# Mutating a nanobody against a phage tail assembly chaperone-like protein

The target is a phage tail assembly chaperone-like domain-containing protein from Desulfocurvibacter africanus.

Target sequence: MAVESPAPSVDQLANAIRAKRDRRLAASDRYRLPDYPHADEAARQAWLGYRQALRNVPEQEGFPWSGANDPAVPWPAEPVGEQG

Starting nanobody, numbered sequentially: QVQLVESGGGPVEAGGSLRLSCAASGRTFNLVFMAWFRQAPGKEREFLSVLYWVDSKTSIADSVKGRFTMSRDPAKITVYLQMNGLKPEDTAVYYCAAATVGRYFSVDDESSYDDWGQGTQVTVSS

Structure prediction before any mutation:
């Protein structure tokens, strides 16, 4: 029995996207803390929106594309605003 | 891009009420802010209100606080501006604007908004 080449299954592609989403959520957890010193409410809301857009990625048309590094994946950009 | 269509403008007598609607479509999955601005003839565009999409929290400009309120339809990507106690100085073109995740400055800055509607005319007669 030949060992299957490591070409990924649809499930493996989907799980790679969810793993990348989860890492980006974890990297942004501090921005949802009540005492994080956002410049203003709009800054706080932009980070909440970024995190929600991350959660929405697996729901978009085309999922799971060719996995997490496919340029077609609509990864949201991190907020960039006025900084102190 | 997000496409925005305003409706609900028109003539109204002073003291009257009007409700503007703005329906959003297109790539809305990363929507963060929706806002209302207005521009009276010969004046700069004026910020009126913003709705934060994630939790529907709103902020209203002091000049219209107590008379205007912003809300959204929980079932659709649509926001409203309820305008009460209208005065002739409220005569203007009213614009809906949307911002997605990315670069922003402040909610009252036109540059924070990526997409704009065509505007709807409100004319308040005395």
């Amino acid at each position: 029995m030949a060992v299957e080449s490591p070409a990924p299954s649809v499930d493996q592609l989907a799980n790679a996207i969810r793993a990348k989403r989860d890492r980006r959520l974890a990297a942004s957890d501090r921005y949802r803390l009540p005492d994080y010193p956002h410049a203003d409410e709009a800054a706080r809301q932009a980070w909440l929106g970024y995190r929600q857009a991350l959660r929405n990625v697996p729901e978009q048309e085309g999922f799971p594309w060719s996995g997490a590094n496919d340029p077609a994946v609509p990864w949201p950009a991190e907020p960039v605003g006025e900084q102190g | 891009q997000v496409q925005l269509v305003e409706s609900g403008g028109g003539p109204v007598e002073a003291g009257g009420s009007l409700r503007l609607s703005c329906a959003a479509s297109g790539r809305t999955f990363n929507l963060v802010f929706m806002a209302w601005f207005r521009q009276a003839p010969g004046k700069e565009r004026e910020f009126l209100s913003v709705l934060y999409w994630v939790d529907s929290k709103t902020s209203i400009a002091d000049s219209v606080k107590g008379r205007f309120t912003m809300s959204r339809d929980p079932a659709k990507i649509t926001v409203y501006l309820q305008m009460n106690g209208l005065k002739p100085e409220d005569t203007a073109v009213y614009y809906c604007a949307a911002a997605t995740v990315g670069r922003y400055f402040s909610v009252d800055d036109e540059s924070s908004y990526d997409d704009w509607g065509q505007g709807t005319q409100v004319t308040v007669s005395s």

All structures and binding outcomes here are computed predictions, not laboratory measurements.

## Trial 1: V to Y at position 32, D to Q at 55, R to I at 103

Binder D55 forms a salt bridge with target R44 and a hydrogen bond with target Q45, while binder V32 and R103 only graze the surface. The variant is a far poorer predicted binder, with no reliable pose. Lost charge or added bulk could be responsible.

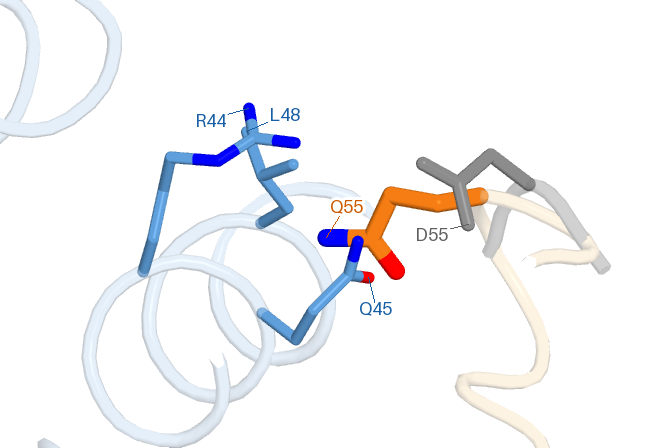
D to Q at position 55, overlaid on the earlier pose near target R44, Q45 and L48 (old side chain gray, new orange, target blue). The close-ups each come from a single predicted structure, whose polar contacts are dashed; the text follows the consensus of the predictions, so the two can differ.

## Trial 2: N to L at position 30, S to G at 56, Y to R at 104

Binder N30 brushes target A53, and binder S56 has no steady partner. Binder Y104 rests against target A42, A43, A46, V80 and G81, with a backbone hydrogen bond to V80.

The calculation favors the variant, which becomes the current lead. Binder L30 now meets target P76, a nonpolar pairing that may explain the gain. It comes even though binder R104 only skims the target and binder F29 loses its backbone hydrogen bond to target N56.

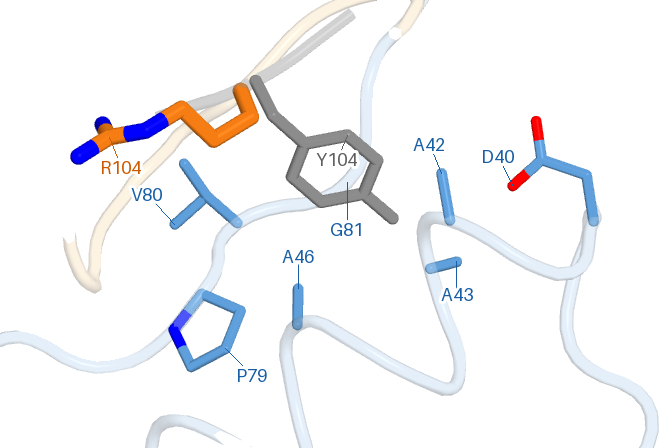
Y to R at position 104, near target A42, A46 and V80.

## Trial 3: F to Q at position 33, E to P at 110

Binder F33 touches target A42, while binder E110 makes no lasting contact. These mutations are predicted to strengthen binding, and both are kept. Neither new residue engages the target, but binder K57 gains packing against target E41, and binder F105 against target A42. The benefit may be indirect, perhaps through proline restricting CDR3.

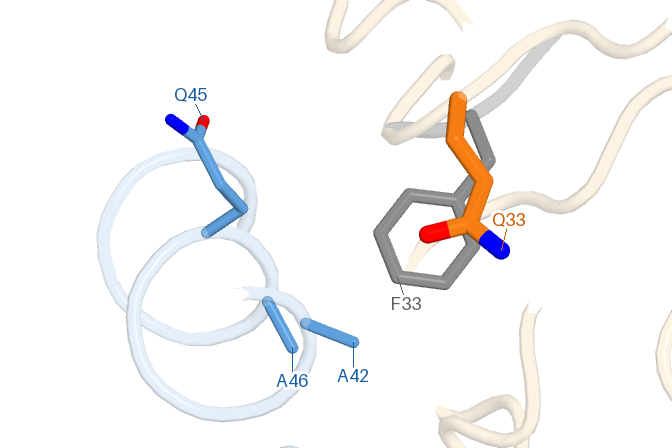
F to Q at position 33, near target A42, Q45 and A46.

## Trial 4: R to N at position 27, L to I at 30, D to K at 55, F to Y at 105

Binder R27 grazes target P74, binder L30 covers target P76, and binder D55 pairs with target R44. Binder F105 lies across target A42, A43, A46, P79 and V80. The calculation strongly disfavors the variant and cannot place it confidently. Lysine may repel target R44, though no mutation is tested alone.

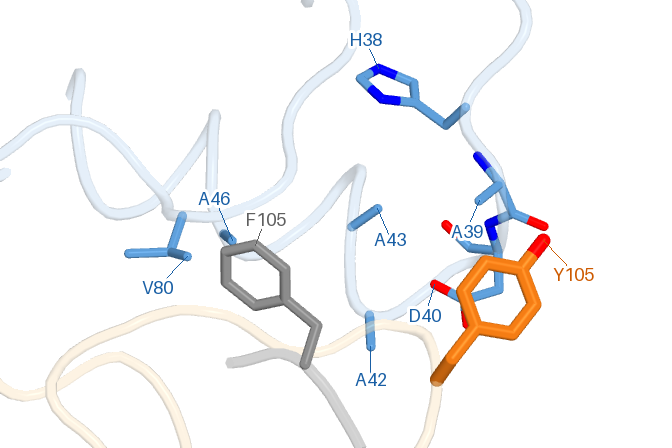
F to Y at position 105, overlaid on the earlier pose near target A42, A43 and A46.

## Trial 5: F to L at position 29, L to N at 30, D to E at 55, G to N at 102

Binder F29 spans target A53, N56, Q60 and P74. Binder L30 meets target P76, binder D55 bonds to target R44 and Q45, and binder G102 skims target A77 to V80.

Predicted binding weakens sharply. Binder L29 and N30 hydrogen-bond to target N56, binder E55 keeps the aspartate's partners, and binder N102 touches target A77. However, packing on target Q60, P74 and P76 disappears, and binder F105 loosens. The new hydrogen bonds apparently cannot repay the lost packing.

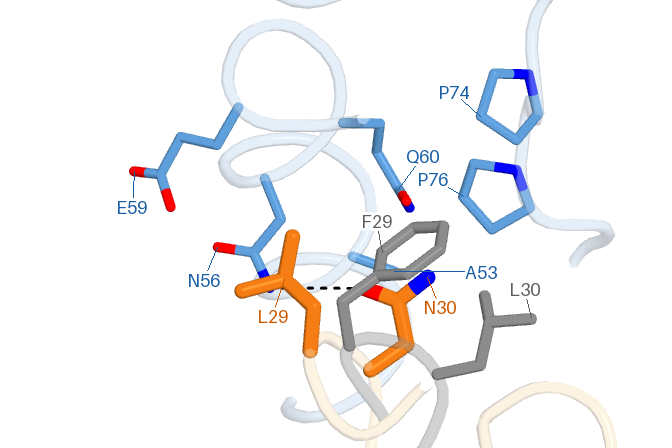
F to L at position 29 and L to N at 30, near target N56, P74 and P76.

## Trial 6: R to L at position 27, L to I at 31, T to G at 100, V to A at 101

Binder R27 just reaches target P74, and binder V101 sits against target G49, Y50 and P76. Binder L31 and T100 lack steady contacts.

The result is a better predicted binder and becomes the current lead. Binder L27 settles on target P74, and binder A101 on target Y50 and P79. Binder F29 adds target V57 and binder V32 adds target G49, although binder F105 disengages. Leucine plausibly suits the nonpolar proline ring, and smaller CDR3 residues may let CDR1 approach more closely.

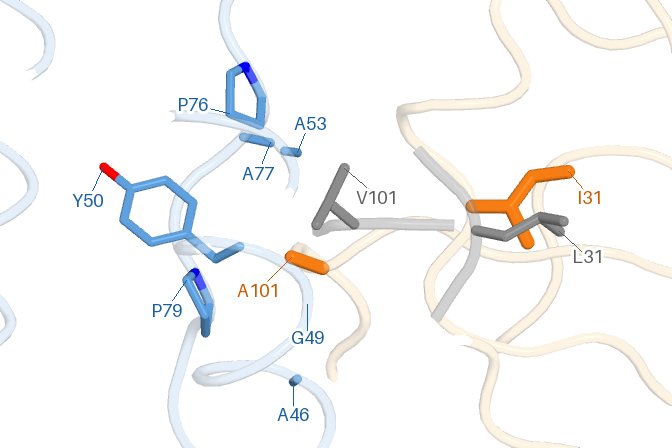
V to A at position 101 and L to I at 31, near target G49, Y50 and P79.

## Trial 7: K to S at position 57, R to K at 104, S to E at 111

Binder K57 forms a salt bridge with target E41, binder R104 leans on target V80, and binder S111 has no stable partner. Predicted binding is essentially unchanged, so the current lead stays. Binder K104 retains target V80, while binder S57 merely brushes target Q45. The lost bridge may have been offset by repulsion from nearby target R44.

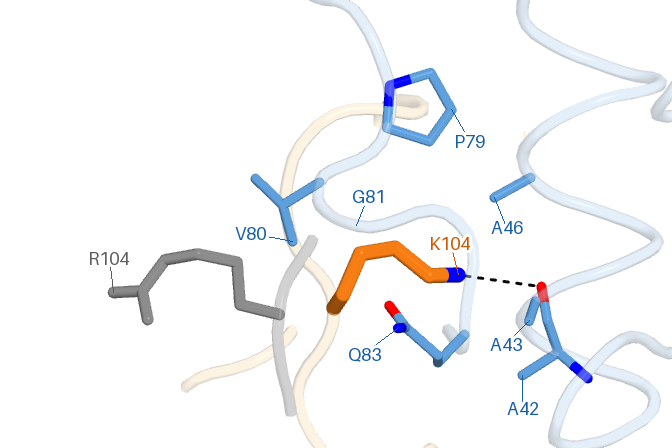
R to K at position 104, near target P79, V80 and G81.

## Trial 8: A to G at position 99, F to Y at 105, S to E at 111

None of these binder residues steadily touches the target. The calculation rates the variant about level with the current lead, which stays. Only binder Y105 reaches the target, at E82, probably too lightly to matter.

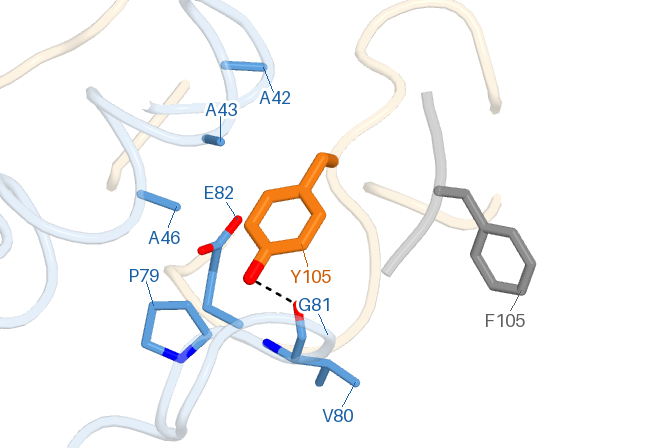
F to Y at position 105 near target V80 and E82, with the old binder overlaid on the new pose.

## Trial 9: A to G at position 99, S to E at 111

Binder A99 and S111 have no persistent target partners. The pair is neither favored nor disfavored and is not kept. The replacements also lack contacts, which likely explains the indifference.

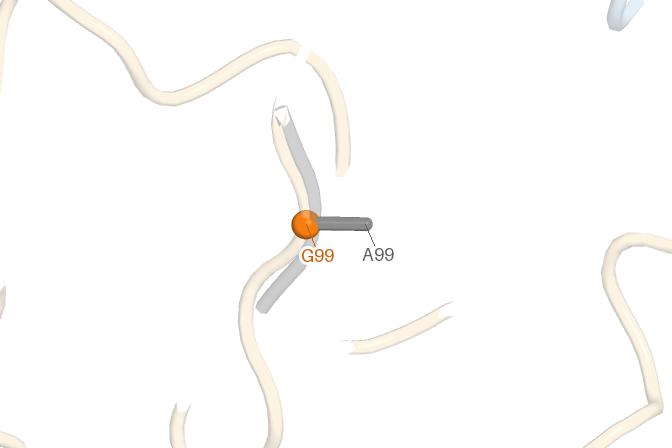
A to G at position 99, with no target residue close enough to draw.

## Trial 10: W to L at position 53, S to E at 111

Binder W53, like S111, makes no steady contact, although its neighbors do. Predicted binding stays about the same, and the current lead stands. Neither replacement engages the target, suggesting that the large ring contributes little.

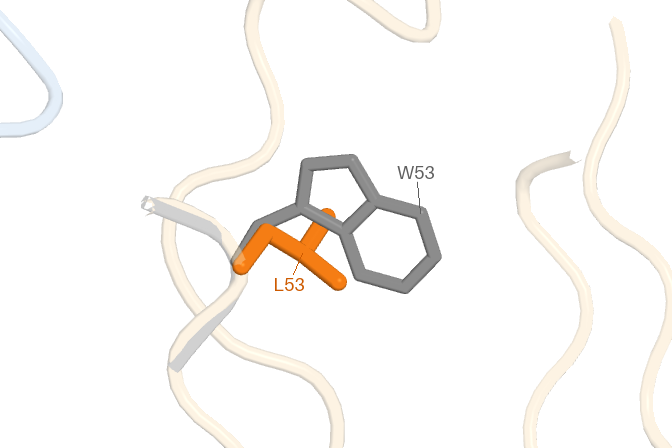
W to L at position 53, with no target residue in drawing range.

## Trial 11: L to Q at position 27, L to I at 30, D to E at 55, R to S at 104

Binder L27, L30 and R104 rest on target P74, P76 and V80 respectively, and binder D55 hydrogen-bonds to target Q45. This combination is heavily disfavored by the calculation. Those packing contacts fade or vanish, as does that of binder F29 with target V57. Binder E55 gains a salt bridge to target R44 and binder F105 re-engages, but the lost packing seems to matter more.

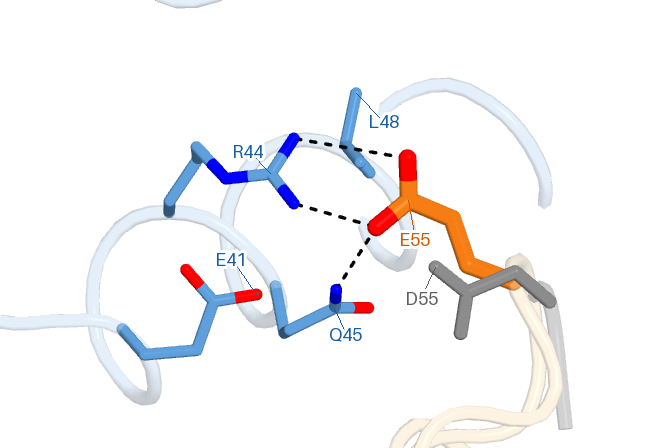
D to E at position 55, near target E41, R44, Q45 and L48.

## Trial 12: L to R at position 27, F to W at 29, D to A at 55, G to T at 102

Binder L27 and F29 share target P74, binder D55 bonds to target Q45, and binder G102 skirts target A77 to V80. A much poorer predicted binder results, without a dependable pose. Tryptophan and threonine may crowd their sites, and alanine cannot supply aspartate's side-chain hydrogen bonding.

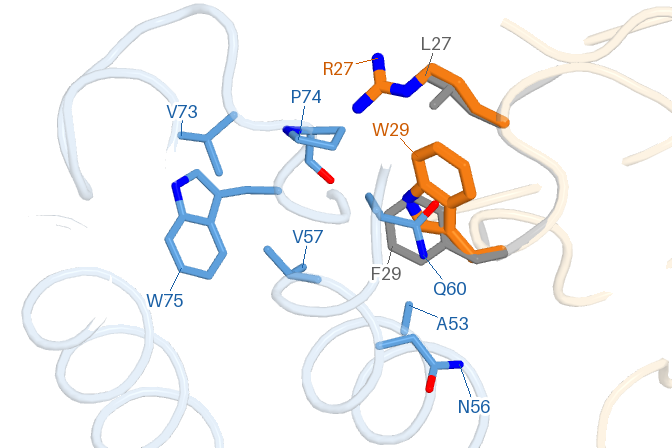
F to W at position 29 and L to R at 27, overlaid on the earlier pose near target V57, Q60 and P74.

## Trial 13: F to Y at position 105, S to E at 111

Neither binder residue holds a steady contact. The calculation shows no real preference, leaving the current lead in place. Binder Y105 now lies against target Q83, near the chain's end, where flexibility may limit a contact's worth.

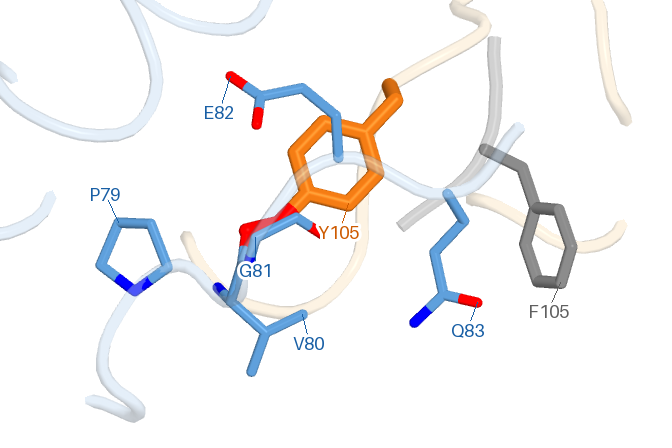
F to Y at position 105, near target V80, E82 and Q83.

## Trial 14: A to G at position 99, F to Y at 105

Binder A99 and F105 both lack firm target partners. Predicted binding hardly moves, and neither mutation is kept. This time binder Y105 finds no partner, suggesting that its earlier contacts are incidental.

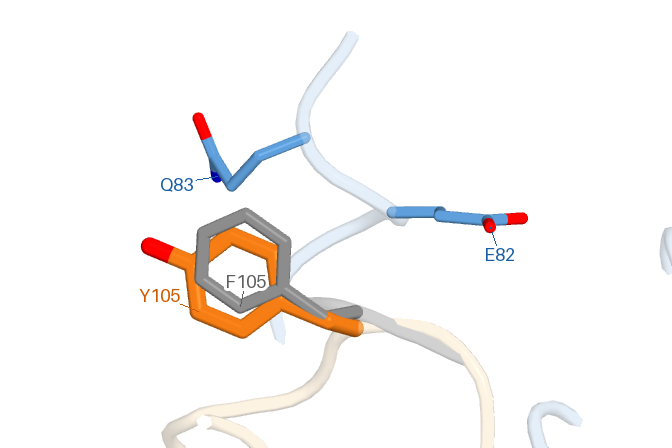
F to Y at position 105, near target E82 and Q83.

## Trial 15: Y to N at position 52, G to D at 102, R to I at 104

Binder Y52 presses against target A42 and Q45, binder G102 skims target A77 to V80, and binder R104 touches target V80. The mutations are predicted to weaken binding greatly, and no trustworthy pose emerges. Losing the aromatic ring or placing an acid near target E78 are plausible causes.

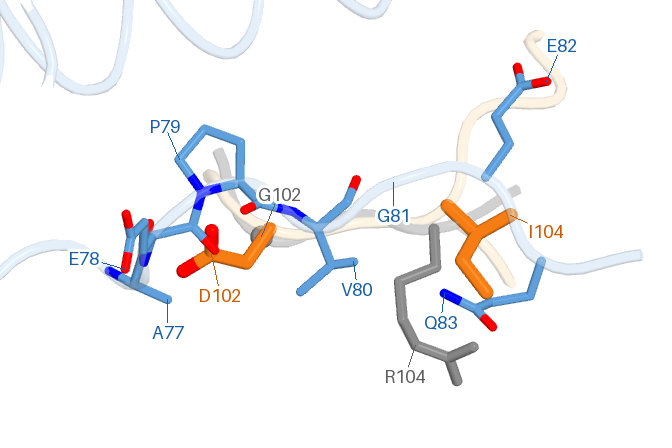
G to D at position 102 and R to I at 104, overlaid on the earlier pose near target E78, P79 and V80.

## Trial 16: F to S at position 29, D to G at 55, G to T at 102

Binder F29 nestles among target A53, N56, V57, Q60 and P74. Binder D55 bonds to target Q45, and binder G102 borders the target loop. The variant is strongly disfavored, and its pose is uncertain. Serine and glycine probably surrender useful contacts, while threonine may obstruct the loop.

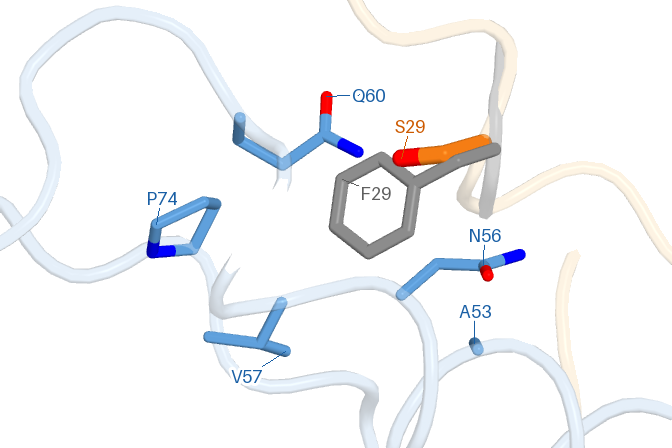
F to S at position 29, overlaid on the earlier pose near target N56, V57 and P74.

## What the target wants from a binder

The best design comes from trial 6 and also carries the mutations of trials 2 and 3. It is a far better predicted binder than the start, with a confidently modelled interface.

Final sequence: QVQLVESGGGPVEAGGSLRLSCAASGLTFLIVQMAWFRQAPGKEREFLSVLYWVDGKTSIADSVKGRFTMSRDPAKITVYLQMNGLKPEDTAVYYCAAAGAGRRFSVDDPSSYDDWGQGTQVTVSS

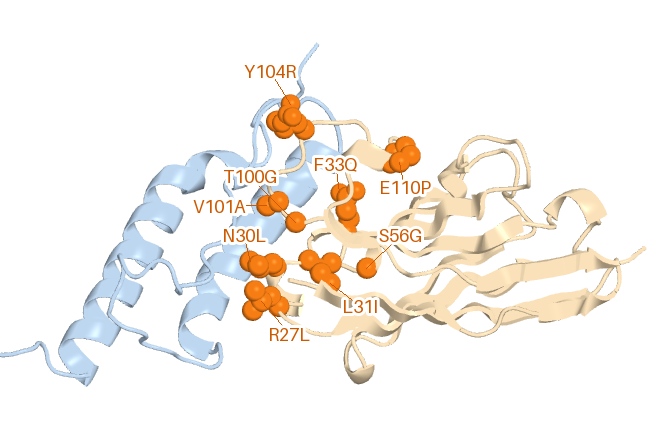
The final complex, with the target pale blue, the binder pale orange and mutated side chains as orange spheres.

The predictions favor a nonpolar CDR1, with binder L27 and L30 on target P74 and P76, and binder F29 bridging the target's helix and loop. Along that helix, binder V32, Y52 and V54 supply packing, and binder D55 hydrogen-bonds to target Q45. In CDR3, they favor small residues at 101 and 102, and arginine or lysine at 104 to reach target V80.

Binder positions 53, 57, 99, 105 and 111 tolerate the mutations tried in the final design. The predictions argue against trading CDR1 packing for polar contacts, replacing D55 or enlarging G102. Every such variant fares far worse, although each carries several mutations, so individual blame remains an inference.